Engineering a Nanobody Against an Aeromonas Spore Coat Protein U Domain

The surface considered here belongs to a spore coat protein U domain-containing protein from Aeromonas. It consists mostly of beta strands, including one at the amino terminus, and mixes hydrophobic side chains with polar ones. The binder that covers it is a nanobody. All structures and binding outcomes described are computed predictions, and none comes from an experiment.

Target sequence: MQILLLGAGPHHDIAVSGNLITIGGLTVDCQAEQRQEQTTISLYQTGAGISTSGPGAFVATVVIPPQQWPAASEQSNEDKPVALEPLPLNPDTVTLTLWPK

Starting nanobody sequence: QWQLVESGGGLVQAGGSLRLSCTASGFALRNYATGWYRQTAGNEREWVAFILLGGVIPYADSVEGRFTISRDNAKNTVYLQMNSLKPEDTAVYYCAAHKAGRDVEDNYSYWGQGTPVTVSS

Backbone model:
């Protein structure tokens, strides 16, 4: 995961595990949030804690690239209407920006 | 040899406008999170507006709706258009470019020299 620090800090403590980002008890599952277009998730410091909606000071910004799909030529011998799943999100394509407190 | 050079600061009346420019040499701004900070006397430098990797453009609450950041990649220049200026916007404005790291401690930053802006009432 690409981590960008703005300012001199201090920054909120984070935990990153694969596609999971945890800040202040809030977990972002980047695979689950990925869509057909680039997805941006902003986290804010509110009076009740860290939230995905403002208003409040920015805590973190997560930029998730668009979904990638298997090549269309991959067909099995089984008759199936195509319920393809997107390829796994590579966490190194996700950018996590941390704002100063 | 890398550098960031700001220009466009000055004295302006409240309600007026200024456009700041910051030109990079030695590296391509499009590969960095690029933006502006400002600092008032006796205070810490605070962020104002950024173009993040992926094209996300956040603004500080105090300037949202009044300031617009943009970038011209061909000129390797980032701009801050400041409209409806208030005396509270008086500060030294700094251009910065930040490179992402794999660890939080590996952030790498380029800073401009600063350009002063004074907004009189």
């Amino acid at each position: 995961m690409q981590i960008l620090l703005l300012g001199a800090g201090p920054h909120h403590d984070i935990a990153v595990s694969g596609n999971l980002i945890t800040i202040g008890g809030l977990t972002v599952d980047c695979q689950a949030e990925q869509r057909q277009e680039q997805t941006t998730i902003s986290l804010y410091q509110t009076g009740a804690g860290i939230s995905t909606s403002g208003p409040g000071a920015f805590v973190a910004t997560v930029v998730i690239p668009p979904q990638q799909w298997p090549a269309a030529s991959e067909q099995s011998n089984e008759d199936k209407p195509v319920a393809l799943e997107p390829l796994p999100l590579n966490p190194d394509t996700v950018t996590l920006t941390l704002w100063p407190k | 040899q890398w550098q960031l050079v700001e220009s466009g600061g000055g004295l302006v009346q409240a309600g007026g406008s200024l456009r700041l420019s910051c030109t990079a040499s030695g590296f391509a701004l499009r590969n960095y999170a690029t933006g502006w900070y400002r600092q008032t006397a006796g205070n810490e430098r605070e962020w104002v507006a950024f173009i993040l990797l992926g094209g996300v453009i956040p603004y500080a609450d105090s300037v949202e709706g009044r300031f617009t950041i943009s970038r011209d990649n061909a000129k390797n220049t980032v701009y801050l258009q400041m409209n409806s200026l208030k005396p509270e916007d008086t500060a030294v404005y700094y251009c910065a470019a930040h490179k992402a790291g794999r660890d939080v401690e590996d952030n790498y930053s380029y800073w401009g020299q600063g350009t002063p802006v004074t907004v009189s009432s």

Residues are numbered sequentially along each chain, without an antibody numbering scheme. Each candidate is made from the baseline, the best nanobody so far, and compared with it.

The first candidate carries P58K in CDR2. The starting design cannot be placed reliably on the target, so Pro58 has no assignable partners. The change is predicted to improve binding greatly, and this candidate becomes the baseline. Lys58 hydrogen bonds to target Ser42 and lies against target Phe58 and Trp99. Lysine plausibly suits the site because its hydrocarbon stem can cover aromatic rings while its tip reaches a hydroxyl, though removing proline may also help the backbone.

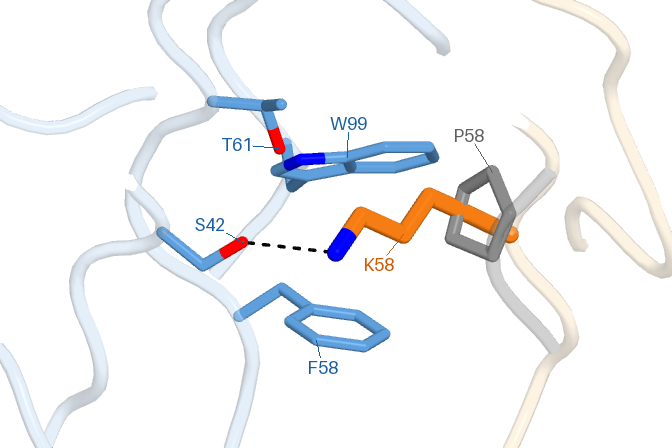
P58K is shown with the old side chain gray, the new one orange, and target Ser42, Phe58, Thr61 and Trp99 blue. Only one of the repeated predictions is pictured each time, with dashes for its possible hydrogen bonds; the text follows the consensus of the predictions, so the two can differ.

The next candidate combines F50I and G101I. Binder Phe50 touches target Leu6, while Gly101 in CDR3 forms a main-chain hydrogen bond with target Ile3. The predicted effect is negative. Ile101 keeps that bond, but Ile50 contacts target Trp99 instead of Leu6. The lost leucine contact may matter, although neither change is isolated.

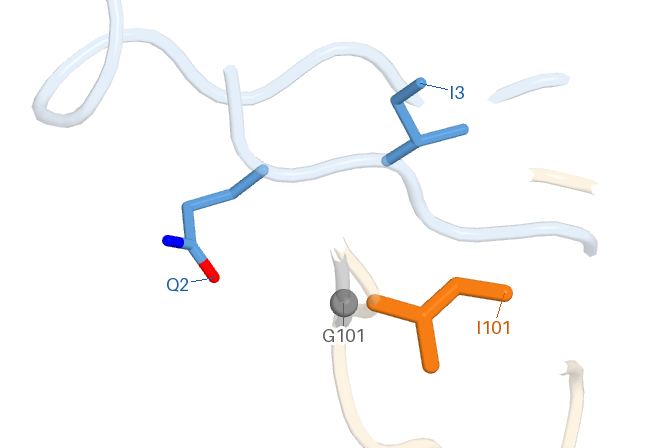
G101I is shown beside target Gln2 and Ile3.

A33F enlarges a CDR1 alanine that only grazes target Leu4. It is predicted to be severely damaging. No reliable complex emerges, which suggests that there is too little room for a ring.

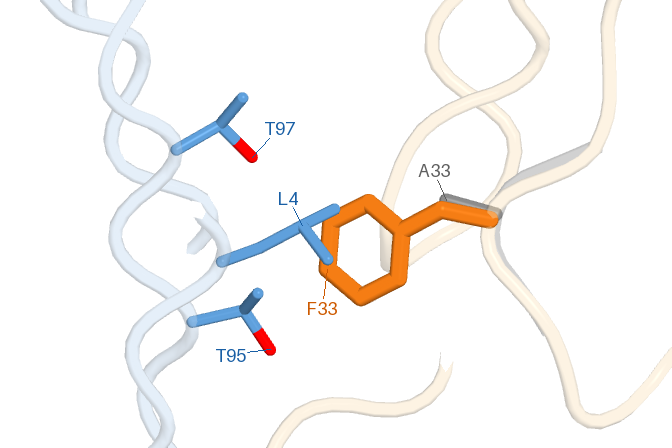
A33F is overlaid on the baseline pose near target Leu4, Thr95 and Thr97.

K58F and G101S replace the lysine that meets target Ser42, Phe58 and Trp99, and the glycine bonded to target Ile3. The pair is expected to enhance affinity, and both enter the baseline. The binder's Phe58 gives up the serine bond but rests against target Phe58, Thr61 and Trp99. Ser101 preserves the main-chain bond, and binder Val104 gains contact with Ile3. Broader packing may explain the gain, but the credit cannot be divided.

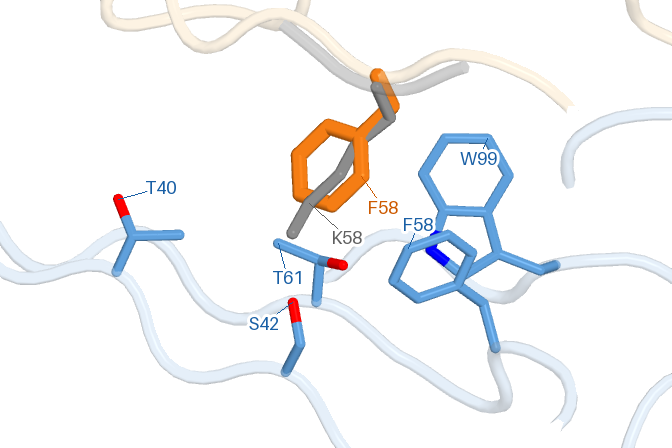
K58F is shown among target Thr40, Ser42, Phe58, Thr61 and Trp99.

V56A and R102H come next. Binder Val56 brushes target Gln38, Thr40 and Val63, while Arg102 forms a salt bridge with target Asp92 and a backbone hydrogen bond to target Gln2. This candidate is far inferior by the score. Ala56 only skims Thr40, and His102 bonds to the backbone of target Met1. Histidine is shorter than arginine and usually neutral, so the missing salt bridge is a likely contributor.

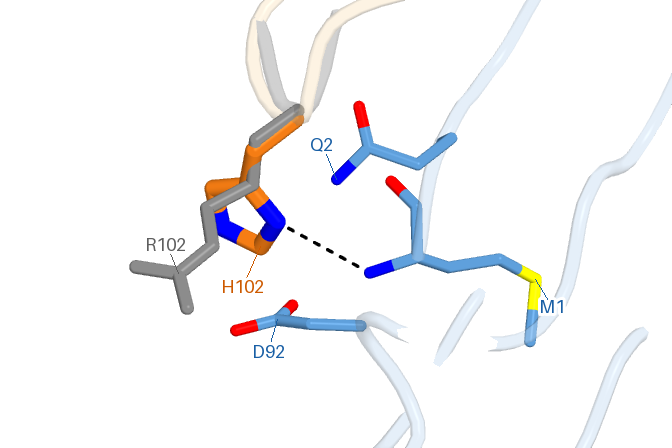
R102H is shown with target Met1, Gln2 and Asp92.

A100G and V104L alter CDR3, where Ala100 contacts target Gln2 and Leu4, and Val104 contacts target Ile3 and Leu5. Together they are predicted to impair binding. Gly100 hardly reaches the target, Leu104 trades Leu5 for target Ile14, and framework residues Tyr37 and Trp47 lose target Leu6. The target's amino-terminal segment appears to sit differently against the binder.

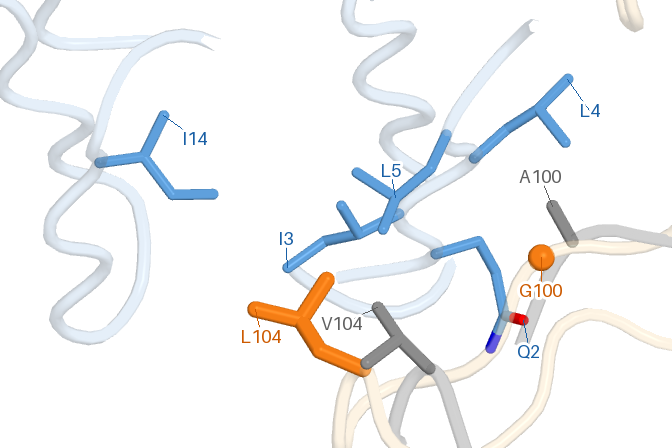
V104L and A100G are shown with target Gln2 through Leu5 and Ile14.

D103S replaces an aspartate with no stable target partner, while V104I extends the valine lying on target Ile3 and Leu5. The pair is predicted to be tolerated, with no clear gain, and the baseline stays. Ser103 also lacks a stable partner and Ile104 keeps the valine's contacts, consistent with a little-altered interface.

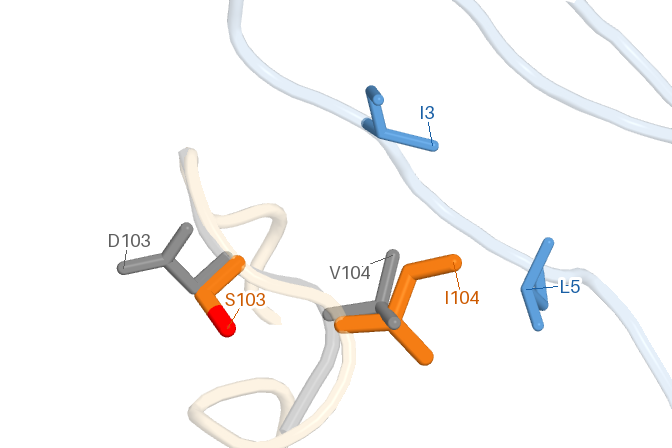
V104I and D103S are shown with target Ile3 and Leu5.

Another candidate pairs H98Y with R102T. Binder His98 rests on target Leu4, and Arg102 engages target Gln2 and Asp92. The changes are expected to reduce affinity. Tyr98 spans target Leu4 to Leu6 and bonds to the backbone of target Gly7, but Thr102 cannot form the salt bridge, and binder Tyr37 and Trp47 lose packing. These losses probably outweigh the tyrosine's added contacts.

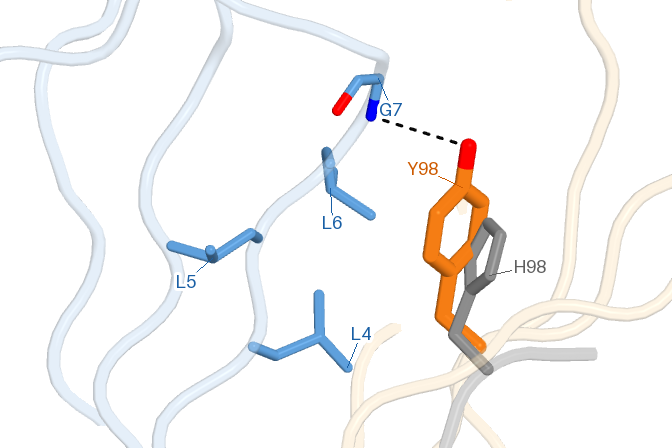
H98Y is shown along target Leu4, Leu5, Leu6 and Gly7.

F50L, made alone, replaces the aromatic ring that meets target Leu6. The predicted effect is strongly negative. Leu50 still touches Leu6, as binder His98 now does, but binder Tyr37 loses its packing on target Leu6 and Gly7 and its hydrogen bond to the latter. Phe50 may therefore hold this target loop where the framework can grip it.

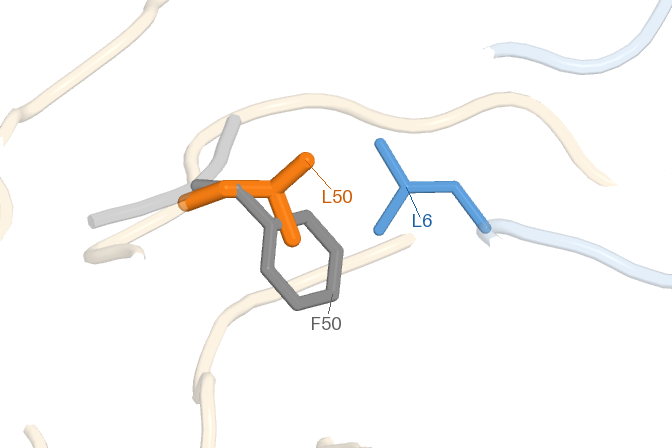
F50L is shown next to target Leu6.

A33M and F50Y change the alanine near target Leu4 and the phenylalanine on target Leu6. Binding is predicted to be greatly impaired. The nanobody again has no dependable placement. Crowding at position 33 would agree with A33F, although the new hydroxyl at position 50 could contribute.

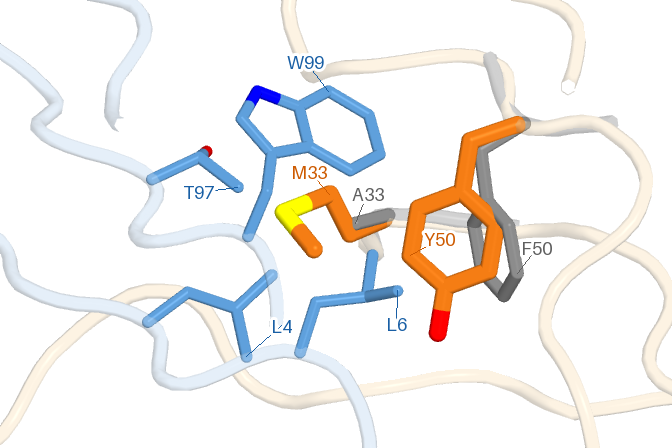
A33M and F50Y are overlaid on the baseline pose near target Leu4, Leu6, Thr97 and Trp99.

F58K and A100Y replace the phenylalanine on target Phe58, Thr61 and Trp99, and the alanine on target Gln2 and Leu4. The combination is predicted to be advantageous and becomes the baseline. Lys58 keeps the ring's partners and regains the bond to target Ser42. Tyr100 covers target Gln2, Ile3, Leu4 and Thr95 and hydrogen bonds to Thr97, while binder His98 and Asn107 gain contacts nearby. Tyrosine's reach across two target strands is a plausible benefit, though it is not tested alone.

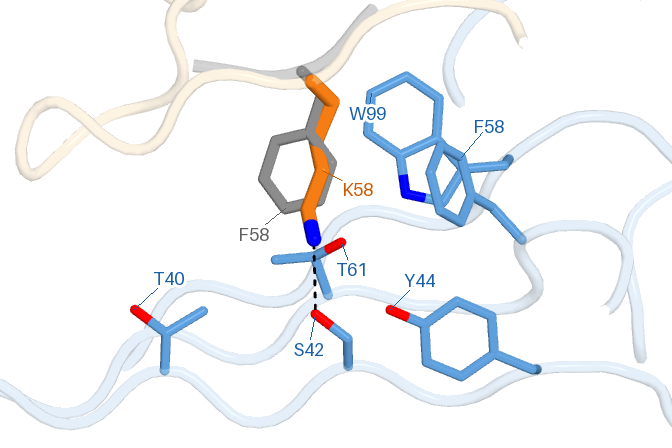
F58K is shown among target Thr40, Ser42, Tyr44, Phe58, Thr61 and Trp99.

L52I reshapes a CDR2 leucine seated on target Thr61, Thr97 and Trp99. Predicted binding is essentially unchanged, so the baseline keeps leucine. Ile52 has the same partners, while binder Phe50 gains Trp99 and Val56 loses target Val63. Either isomer seems able to cover this patch.

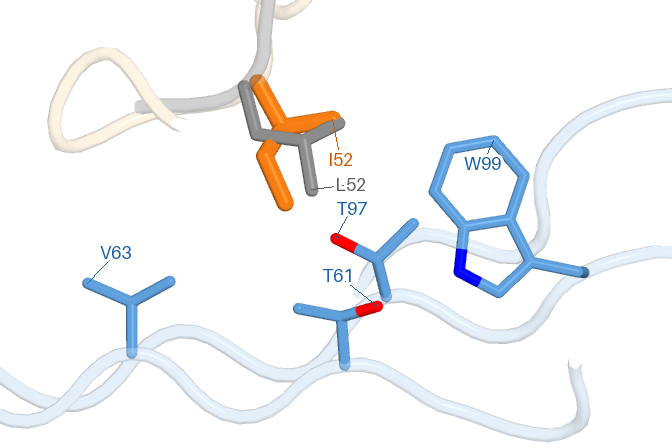
L52I is shown with target Thr61, Val63, Thr97 and Trp99.

The same L52I change is then joined by Y100D, which replaces the tyrosine linking the target's first strand to its Thr95 and Thr97. The result is inferior by the score. Ile52 again holds its contacts, but Asp100 touches only target Gln2. Since L52I alone is neutral, the likely cause is aspartate, which is short, charged and poorly suited to covering hydrophobic residues.

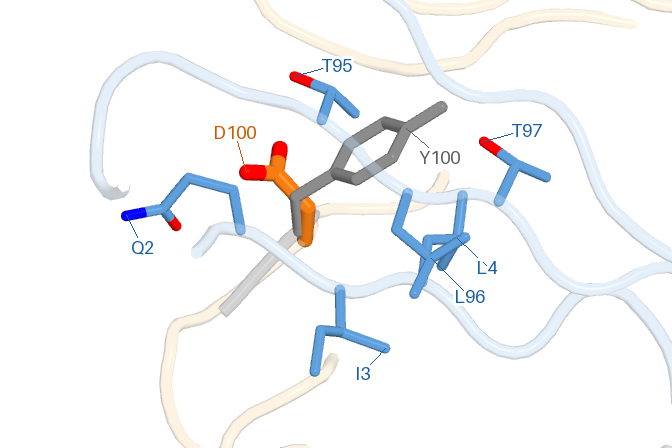
Y100D is shown with target Gln2 through Leu4 and Thr95 through Thr97.

V56Q and V104F enlarge two valines, the first now touching target Thr40 and Val63, the second target Ile3 and Leu5. Affinity is expected to fall. Gln56 retains only Thr40, and Phe104 leaves Leu5 for target Ile14 and Val16 while keeping Ile3. Both positions lose a hydrophobic partner, and either loss could be responsible.

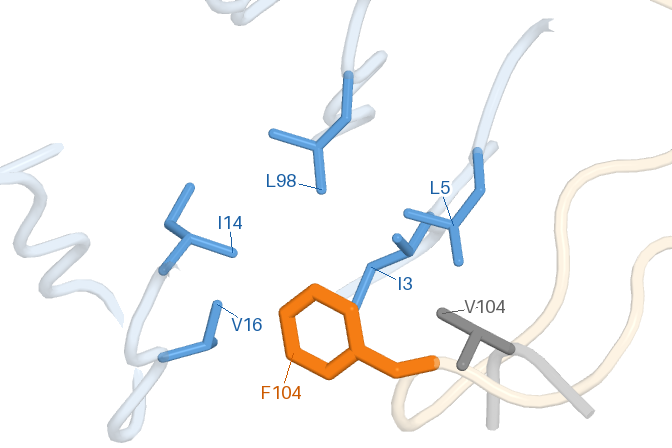
V104F is shown among target Ile3, Leu5, Ile14, Val16 and Leu98.

Y100Q and V104Y replace the strand-spanning tyrosine and the valine on target Ile3 and Leu5. They are predicted to be highly damaging. Gln100 still lies along target Gln2 to Leu4 and bonds to the backbone of target Leu96, but loses both threonines. Tyr104 finds no lasting contact, and binder Asn107 loses its bond to Ile3. A bulky residue at 104 may unsettle CDR3, compounding the loss of the ring at 100.

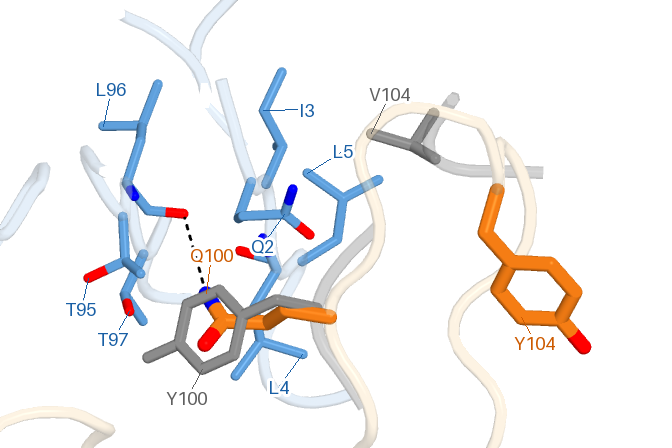
Y100Q and V104Y are shown with target Gln2 through Leu5 and Thr95 through Thr97.

V104I is also tried with N107F. Binder Val104 touches target Ile3 and Leu5, while Asn107 hydrogen bonds to the backbone of both and contacts target Leu4. This candidate is predicted to impair binding severely. Phe107 touches Leu4 and Leu5 without those bonds, Ile104 disengages, and binder Tyr37, Lys58 and His98 lose some packing. Because Ile104 is tolerated in an earlier pairing, removal of the asparagine's amide is the likelier cause.

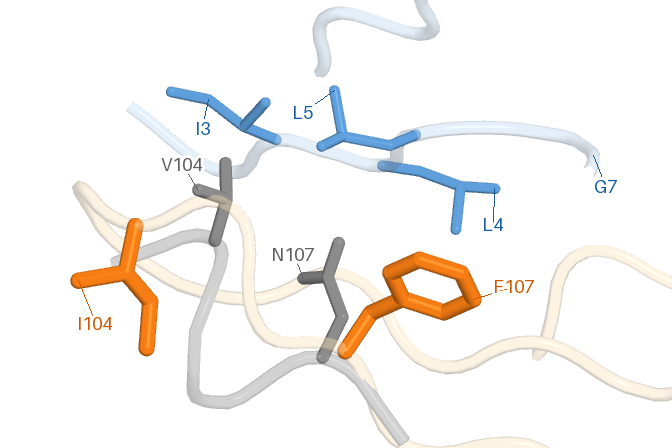
N107F and V104I are shown with target Ile3, Leu4, Leu5 and Gly7.

The best design overall carries P58K, A100Y and G101S. It has a confidently modelled interface and is predicted to bind far better than the starting nanobody.

Final sequence: QWQLVESGGGLVQAGGSLRLSCTASGFALRNYATGWYRQTAGNEREWVAFILLGGVIKYADSVEGRFTISRDNAKNTVYLQMNSLKPEDTAVYYCAAHKYSRDVEDNYSYWGQGTPVTVSS

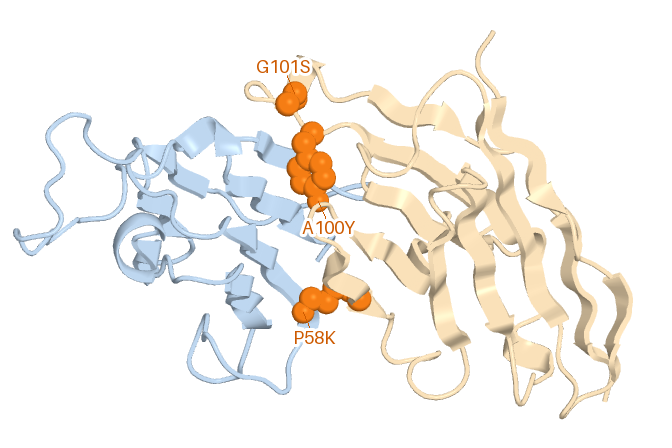
The final complex is shown with the target pale blue, the binder pale orange, and the P58K, A100Y and G101S side chains as orange spheres.

The predictions favor a binder whose CDR3 follows the target's amino-terminal strand, bonding to its backbone through the main chain of Ser101 and the amide of Asn107. Around these bonds, they favor a tyrosine at 100 that reaches a second strand, an arginine at 102 facing target Asp92, and a compact branched side chain at 104.

Elsewhere, the favored binder holds target Leu6 with Tyr37, Trp47, Phe50 and His98, and keeps valine at 56. It covers target Trp99 with leucine or isoleucine at 52 and with a long or aromatic side chain, lysine or phenylalanine, at 58. The predictions argue against proline at 58, bulk at 33, an aliphatic replacement at 50 and aspartate at 100. On the less certain evidence of paired changes, they also discourage rings at 104 and the loss of Arg102 or Asn107.